Mutations in a minibinder against a Streptomycetaceae response regulator

A tyrosine on a helix, with lysines, arginines and a valine as neighbours, marked the site studied here. The target was a response regulator transcription factor from Streptomycetaceae, or possibly one domain of it, and the binder was a 71-residue minibinder. All structures and binding effects described here were computed, and none was measured.

Target sequence: MTKPFGMRELDARLRVALRHHAADDTAGQLTELTAGPLTLDLVHYQATYHGQPLDLTLKEFDVLAFLARHVGKVCTRRMILENVWGPSYANETHYLKVYAYRIRKKLHDEAGQFLRNDPSVGYLLAVPPAAAAD

Starting binder sequence: QLTPEESARRFFEIQKKIYGLDDRWRLDYINSDDDPDGNKLYVIRDPDGKDEIFAVVDPNGRILYYLPPNQ

Co-folded model of the target and the binder:
């Protein structure tokens, strides 16, 4: 018995969705990430903050992209380092000290209100809606 | 053993010789994020703000990492 017509089209649609989802399973294959005023174009490695383009290096972009996937959660320094620099760099916390400074300067966030530090854990993006006005 | 500030100053003198930095370049301490290791961030800055050399110094004055200009 051959499959009904709807089952074959469902299979085809599922394969297209799975192919697209498989690309998304590598996380960096989403086309766009947003975190409040921050937008990241993952295809062209372009970013805007409050609608203004940012001139980010690849590492700076990758740090922001990792944090944007985890908006509102504190990412440990180890998690960020492993994801952006690789597993052998998991303890090289001094890299983040430099890159956090550089990112904040480009965001005009020198006080760390958007790219926030938790001293014992790591970093997060603080999405600044009405709660940020408190 | 040097303090972080003394170590950063020696590092700055070395960078002046390597890159031929003139007297307008400044060494600044950045009150950066606290971390469990107590590391400190220093920046050697072009006065026009275009070029920066970074140094991360541990509490014992050891340079753990530096980033040359235009990186």
């Amino acid at each position: 018995m051959t499959k009904p017509f709807g089952m074959r089209e469902l299979d085809a649609r599922l394969r297209v969705a799975l192919r697209h989802h498989a690309a998304d399973d590598t996380a960096g294959q989403l086309t766009e990430l947003t975190a409040g005023p921050l937008t990241l174009d993952l295809v062209h490695y372009q970013a805007t903050y409050h609608g203004q383009p940012l001139d980010l290096t690849l590492k700076e972009f990758d740090v922001l992209a990792f944090l944007a996937r985890h908006v509102g959660k504190v990412c440990t320094r180890r998690m960020i380092l492993e994801n952006v620099w690789g597993p052998s760099y998991a303890n090289e916390t001094h890299y983040l000290k430099v890159y956090a400074y550089r990112i904040r300067k480009k965001l005009h966030d020198e006080a760390g209100q958007f790219l926030r530090n938790d001293p014992s854990v790591g970093y997060l993006l603080a999405v600044p809606p009405a709660a940020a006005a408190d | 053993q040097l303090t972080p500030e003394e170590s950063a100053r020696r590092f700055f003198e070395i960078q002046k010789k390597i890159y031929g930095l003139d007297d307008r370049w400044r060494l600044d301490y950045i009150n950066s994020d606290d971390d469990p290791d107590g590391n400190k961030l220093y920046v050697i800055r072009d006065p026009d703000g275009k070029d920066e050399i970074f140094a991360v110094v541990d509490p014992n004055g050891r340079i753990l990492y530096y980033l040359p200009p235009n990186q």

In the starting design, the binder's strands lay against the target's His94, Val98 and Tyr101, while a loop rich in aspartate faced the target's Arg77, Lys97 and Arg104. Each mutant was made from the best design so far and compared with it, and its mutations were carried forward only where stated.

The first mutant combined D35E and L41Q. In the binder's acidic loop, Asp35 had rested against the target's Arg77 and formed a salt bridge with Lys97, while Leu41 on the second strand had touched the target's Lys97 and Tyr101. The mutant was less likely to bind, by the model, and could not be placed reliably on the target. A polar amide may have been a poor substitute for leucine beside an aromatic ring, but this mutant alone could not separate the two mutations.

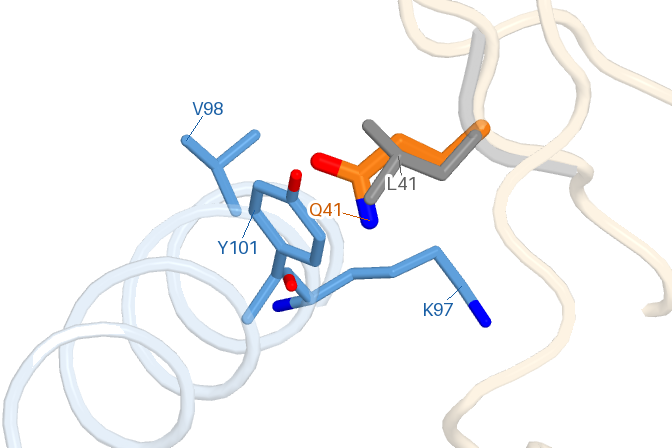
L41Q overlaid on the earlier pose, with the old side chain in gray, the new one in orange and the target's Lys97, Val98 and Tyr101 in blue. In every panel, a dashed line is a polar contact in that particular model; the text counts only contacts that most of the models share.

D35E was then paired with N39H, at a loop position where Asn39 had made a backbone hydrogen bond to the target's Lys97. The predicted effect was about neutral. Glu35 formed salt bridges with the target's Arg77 and Lys97, but His39 only grazed Lys97. The binder's Asp34 also lost its bond to Arg77, and its Leu41 lost contact with Lys97. Gains and losses may have cancelled. Since glutamate was tolerated here, L41Q appeared the likelier cause of the previous result.

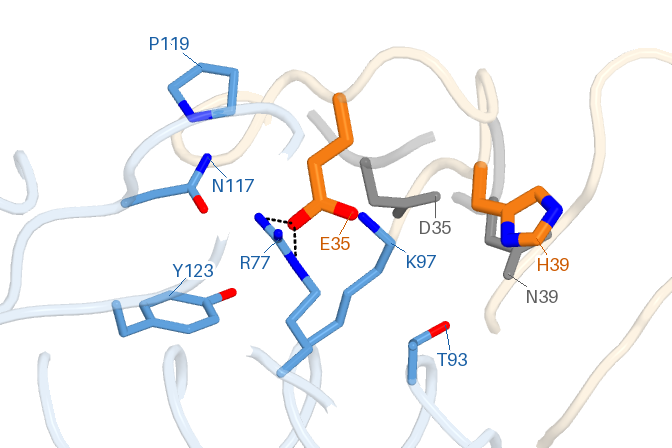
D35E and N39H with the target's Arg77, Thr93, Lys97, Asn117, Pro119 and Tyr123.

The next mutant carried S32Q, D34K and F54A. In the loop, Ser32 had made no lasting contact, while Asp34 had bonded through its backbone to the target's Arg77 and Asn117 and touched Pro119. Phe54, on the third strand, had lain against the target's Val98, Tyr101 and Arg102. This mutant was expected to be a much weaker binder, and its position on the target was uncertain. Removal of the large ring and addition of positive charge near a basic surface were both plausible causes.

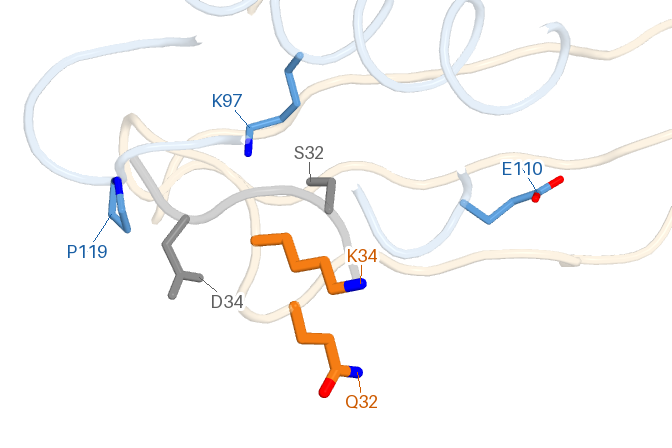
D34K and S32Q overlaid on the earlier pose, with the target's Lys97, Glu110 and Pro119.

D35L alone replaced the aspartate that had touched the target's Arg77 and paired with Lys97. The predicted effect was strongly negative, and no dependable binding geometry emerged. Leucine cannot form a salt bridge, so this result and the tolerance of glutamate suggested that position 35 needed a negative charge more than a particular length.

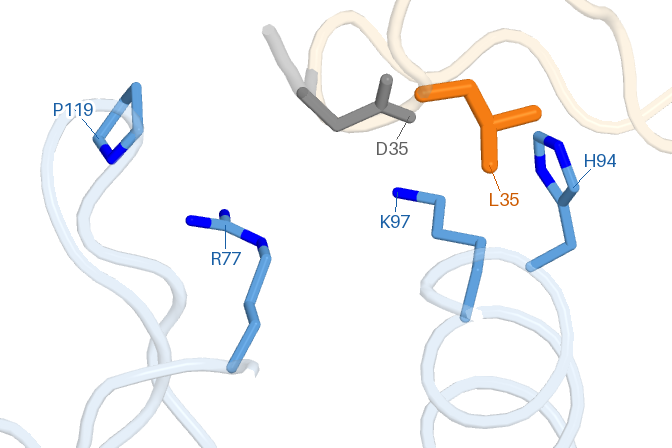
D35L with the target's Arg77, His94, Lys97 and Pro119.

D34K and F54A were next combined with S32M, again replacing the free serine, the aspartate beside the target's Pro119 and the ring against its Val98, Tyr101 and Arg102. By the model, binding became less likely, and the complex was too uncertain to supply contacts. The decline was smaller than with S32Q, for no evident reason, but its recurrence pointed toward one or both shared mutations.

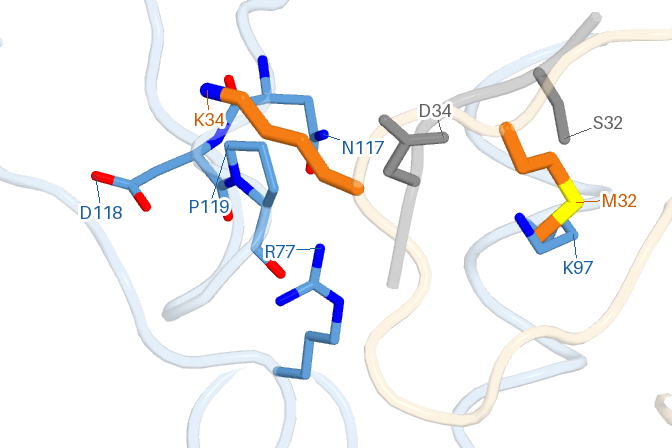
D34K and S32M overlaid on the earlier pose, with the target's Arg77, Lys97, Asn117, Asp118 and Pro119.

Another loop mutant joined D33Y with P36Q. The binder's Asp33 had formed a salt bridge with the target's Arg104, a hydrogen bond to Tyr123 and a backbone bond to Lys97, and had rested against Asn117 and Tyr123. Pro36 had only brushed the target's Arg77 and Pro119. A weaker binder was expected, with no settled placement. Tyrosine removed the charge and added bulk at a closely surrounded position, and losing the proline may also have loosened the loop.

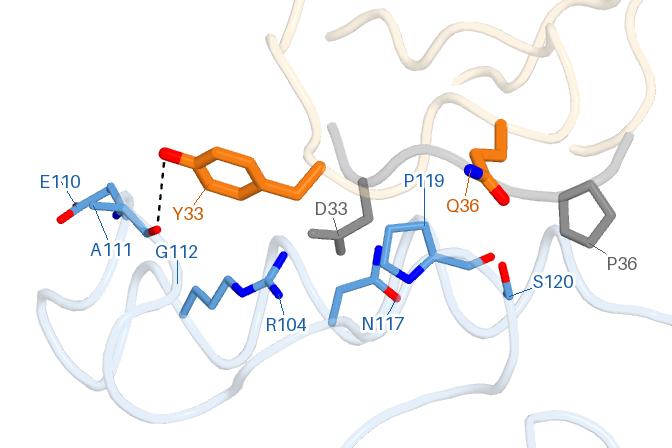
D33Y and P36Q with target residues including Arg104, Glu110, Asn117 and Pro119.

On the strands, F54E replaced the ring against the target's Val98, Tyr101 and Arg102, and L64N replaced a fourth-strand leucine that had scarcely reached the target's His94. The predicted effect was negative, and no new contacts could be assigned. Both mutations removed nonpolar surface, and any attraction between glutamate and the target's Arg102 apparently did not compensate.

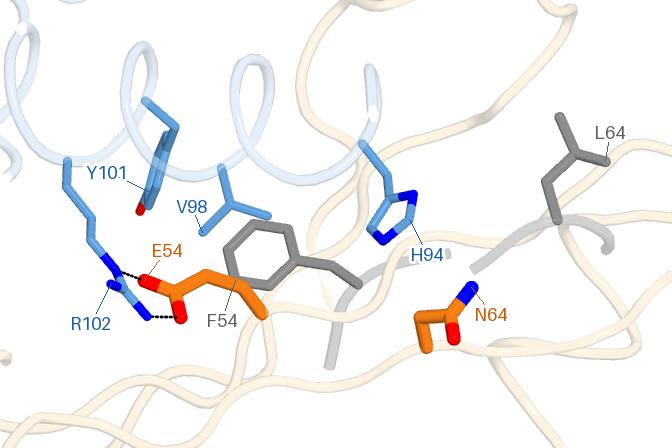
F54E and L64N with the target's His94, Val98, Tyr101 and Arg102.

D34G, K40R and F54D were then made together. Asp34 had met the target's Arg77, Asn117 and Pro119, Lys40 on the second strand had lightly touched its Lys97, and Phe54 had covered the patch around its Val98. The mutant was far less likely to bind, by the model, and lacked a reliable pose. A carboxylate facing a nonpolar patch and a flexible glycine in the loop could each have contributed, although no mutation was isolated.

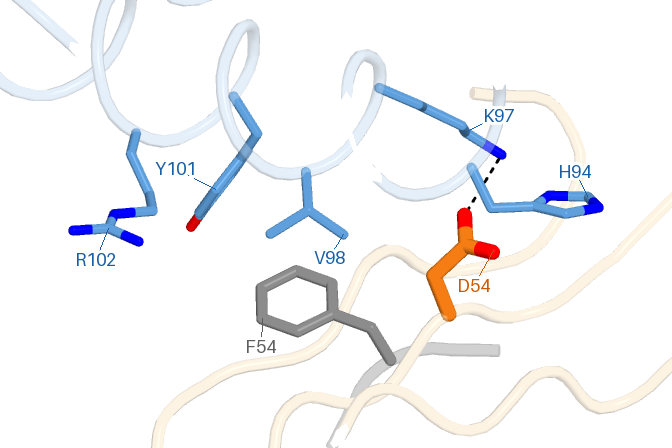
F54D with the target's His94, Lys97, Val98, Tyr101 and Arg102.

F54I changed only the residue facing the target's Val98, Tyr101 and Arg102. It was expected to give a weaker binder, and the arrangement of the complex was again unresolved. Hydrophobic character alone therefore seemed insufficient. The shorter, branched isoleucine probably could not span the surface covered by the flat ring, a reading consistent with the mutants carrying alanine, glutamate or aspartate here.

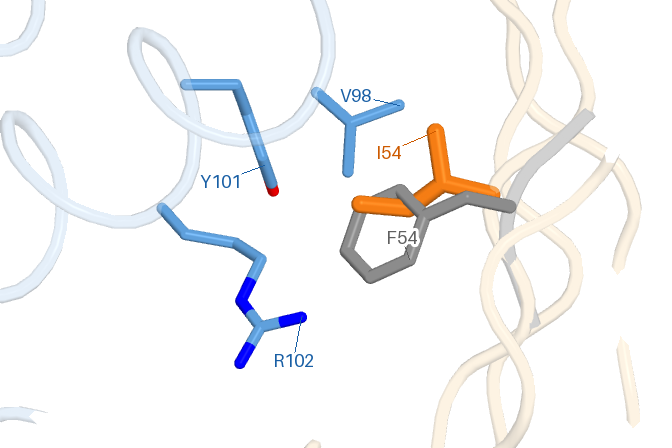
F54I overlaid on the earlier pose, with the target's Val98, Tyr101 and Arg102.

N39Q added a methylene group to the loop residue that had met the target only through a backbone bond to Lys97. The predicted effect was strongly positive, and this mutant became the best design so far. Gln39 kept that bond, gained a hydrogen bond to the target's Thr93 and lay against His94 and Lys97. Its longer, flexible side chain apparently reached a polar partner that neither asparagine nor histidine had engaged.

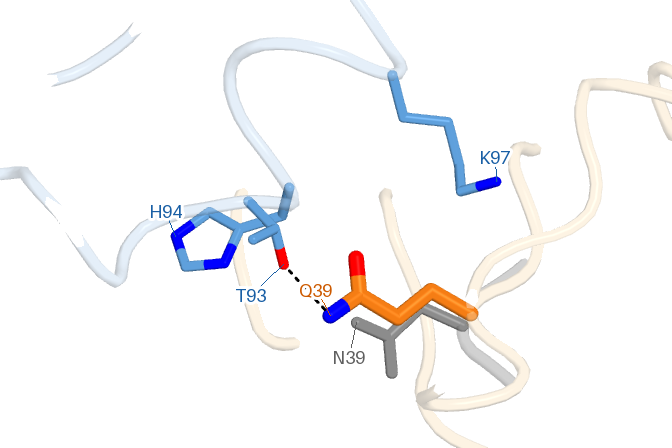
N39Q with the target's Thr93, His94 and Lys97.

With Gln39 in place, D33K and D34Q replaced the aspartates that had faced the target's Arg104 and Pro119, respectively. Binding was much less likely, by the model, and no trustworthy pose was obtained. Lysine at position 33 would be repelled by the arginine that aspartate had attracted, although the loss of the neighbouring charge could also have mattered.

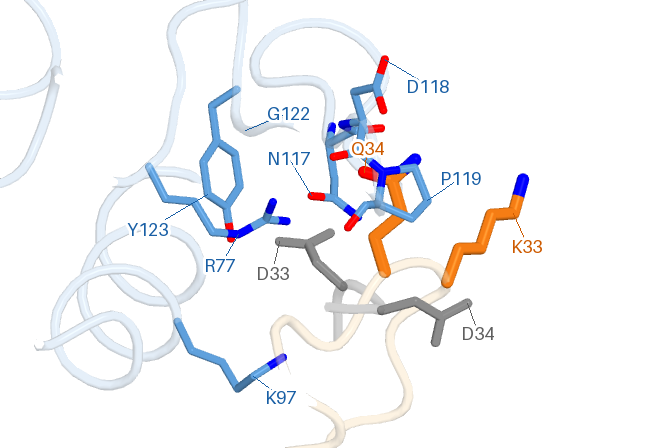
D33K and D34Q overlaid on the earlier pose, with target residues including Arg77, Lys97, Asn117, Pro119 and Tyr123.

The following mutant combined S32Q and Y65L. In the best design so far, Ser32 had hydrogen bonded to the target's Lys97, and Tyr65 on the fourth strand had contacted its His94, Tyr95 and Val98. A stronger binder was expected, and both mutations were kept. Gln32 lay against the target's Arg104 and bonded to the backbone of Glu110. Leu65 still touched the target's His94 and Tyr95, while the binder's Leu41 and Leu67 took up contact with Val98. The gain could have come from longer reach in the loop, closer seating of the strands, or both.

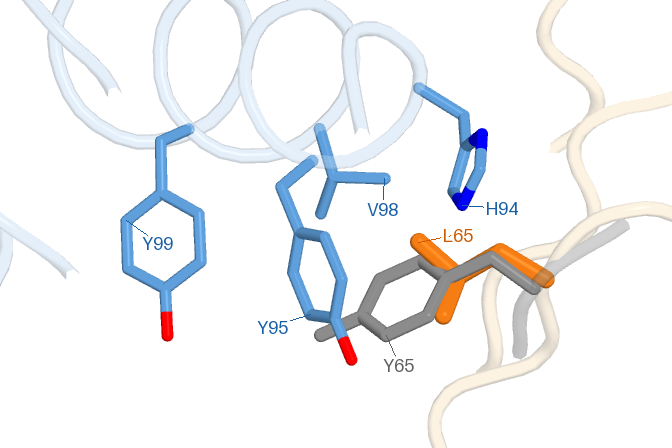
Y65L with the target's His94, Tyr95, Val98 and Tyr99.

D34P then replaced an aspartate that had touched the target's Pro119 and made a backbone bond to Asn117. Its predicted effect was negative. Pro34 retained the bond but not the Pro119 contact. Elsewhere, the binder's Val43 lost contact with the target's Tyr101, and its Gln32 gained a hydrogen bond to Arg104. Reduced packing or the missing charge may have been costly in this setting.

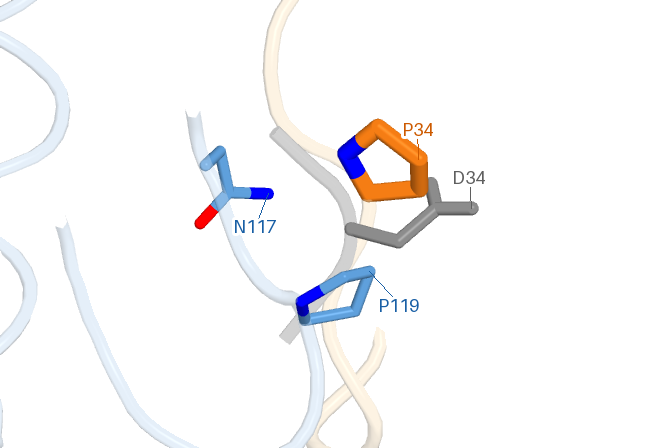
D34P with the target's Asn117 and Pro119.

D34P was also made alongside Y19R, in the first helix, and D51E, in a loop. Unlike Asp34 beside the target's Asn117 and Pro119, neither Tyr19 nor Asp51 had made persistent contact. This mutant was more likely to bind, by the model, and all three mutations were carried forward. Glu51 lay against the target's Tyr101 and Lys105, forming a hydrogen bond with the former and a salt bridge with the latter. Pro34 touched the target's Pro119, and Arg19 remained unengaged. Among other changes, the binder's Gln32 exchanged its Glu110 bond for contact with Tyr101, its Pro69 gained a backbone bond to Arg102, and its Asp33 lost bonds to Lys97 and Tyr123. Because D34P alone had been unfavorable, the added reach of glutamate was a plausible explanation, but D51E was not tested separately.

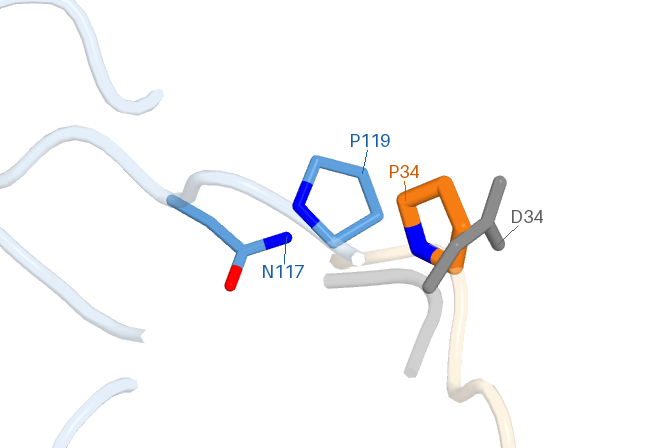
D34P in the triple mutant, with the target's Asn117 and Pro119.

Q39N and P68S followed. Gln39 had bonded to the target's Thr93 and touched His94, whereas Pro68, in a loop, had only skimmed the target's Arg102. The result was expected to be a far weaker binder. Asn39 contacted the target's Lys97 instead, Ser68 made no stable contact, and the binder's Glu51 lost its hydrogen bond to Tyr101, although its Gln32 and Asp33 recovered earlier bonds. The decline mirrored the gain from N39Q and suggested that length at position 39 mattered, without excluding a role for P68S.

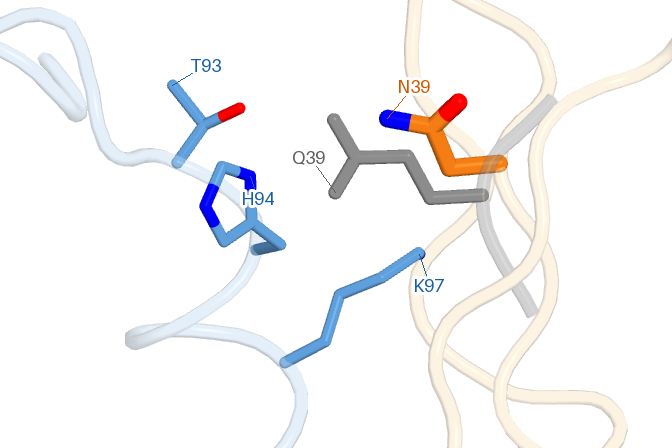
Q39N with the target's Thr93, His94 and Lys97.

E51D was paired with L67E. Glu51 had engaged the target's Tyr101 and Lys105, and Leu67 on the fourth strand had rested on its Tyr99. The predicted effect was negative. Neither new side chain held a contact, and the binder shifted, drawing its Asp33 against the target's Tyr123 while its Leu41 lost Val98. Aspartate was probably too short at position 51 and glutamate too polar at position 67, but their shares remained unknown.

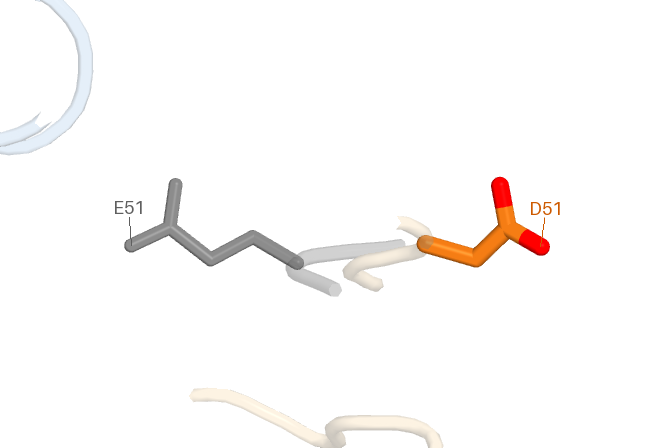
E51D with the old binder overlaid on the new pose and no target residue near enough to be drawn.

The best design overall carried Y19R, S32Q, D34P, N39Q, D51E and Y65L. It was expected to be a much stronger binder than the starting design, and its interface was predicted with confidence.

Final binder sequence: QLTPEESARRFFEIQKKIRGLDDRWRLDYINQDPDPDGQKLYVIRDPDGKEEIFAVVDPNGRILLYLPPNQ

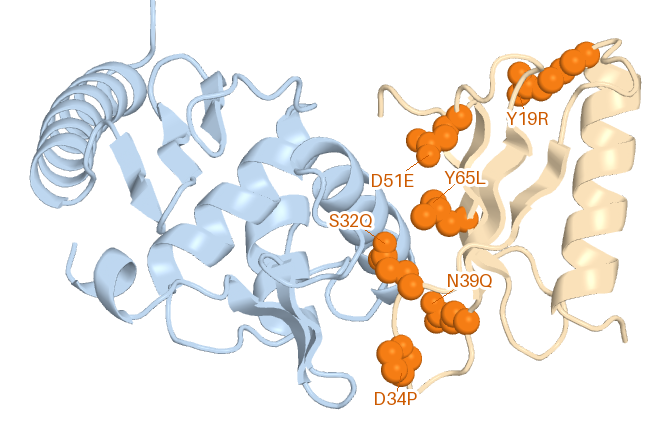
The final complex, with the target in pale blue, the binder in pale orange and the side chains that differ from the start as orange spheres.

Taken together, the predictions favored a nonpolar centre bordered by acids and amides of sufficient reach. At the centre, they favored an aromatic ring at binder position 54 and probably leucine at 41 over the target's Val98 and Tyr101, with leucines at 64, 65 and 67 accommodated along its His94, Tyr95 and Tyr99. At the border, the clearest preference was for glutamine at 39, reaching the target's Thr93 and His94. Acids at 33 and 35 suited the target's Arg104 and Lys97. With support only from combined mutations, glutamate at 51 suited its Lys105 and Tyr101, and glutamine at 32 its Arg104. The predictions disfavored mutants that lost the ring at 54, made the strand leucines polar, removed the charge at 33 or 35, put lysine in the acidic loop, or shortened the side chains at 39 and 51. Proline at 34 was favored only in combination with other mutations.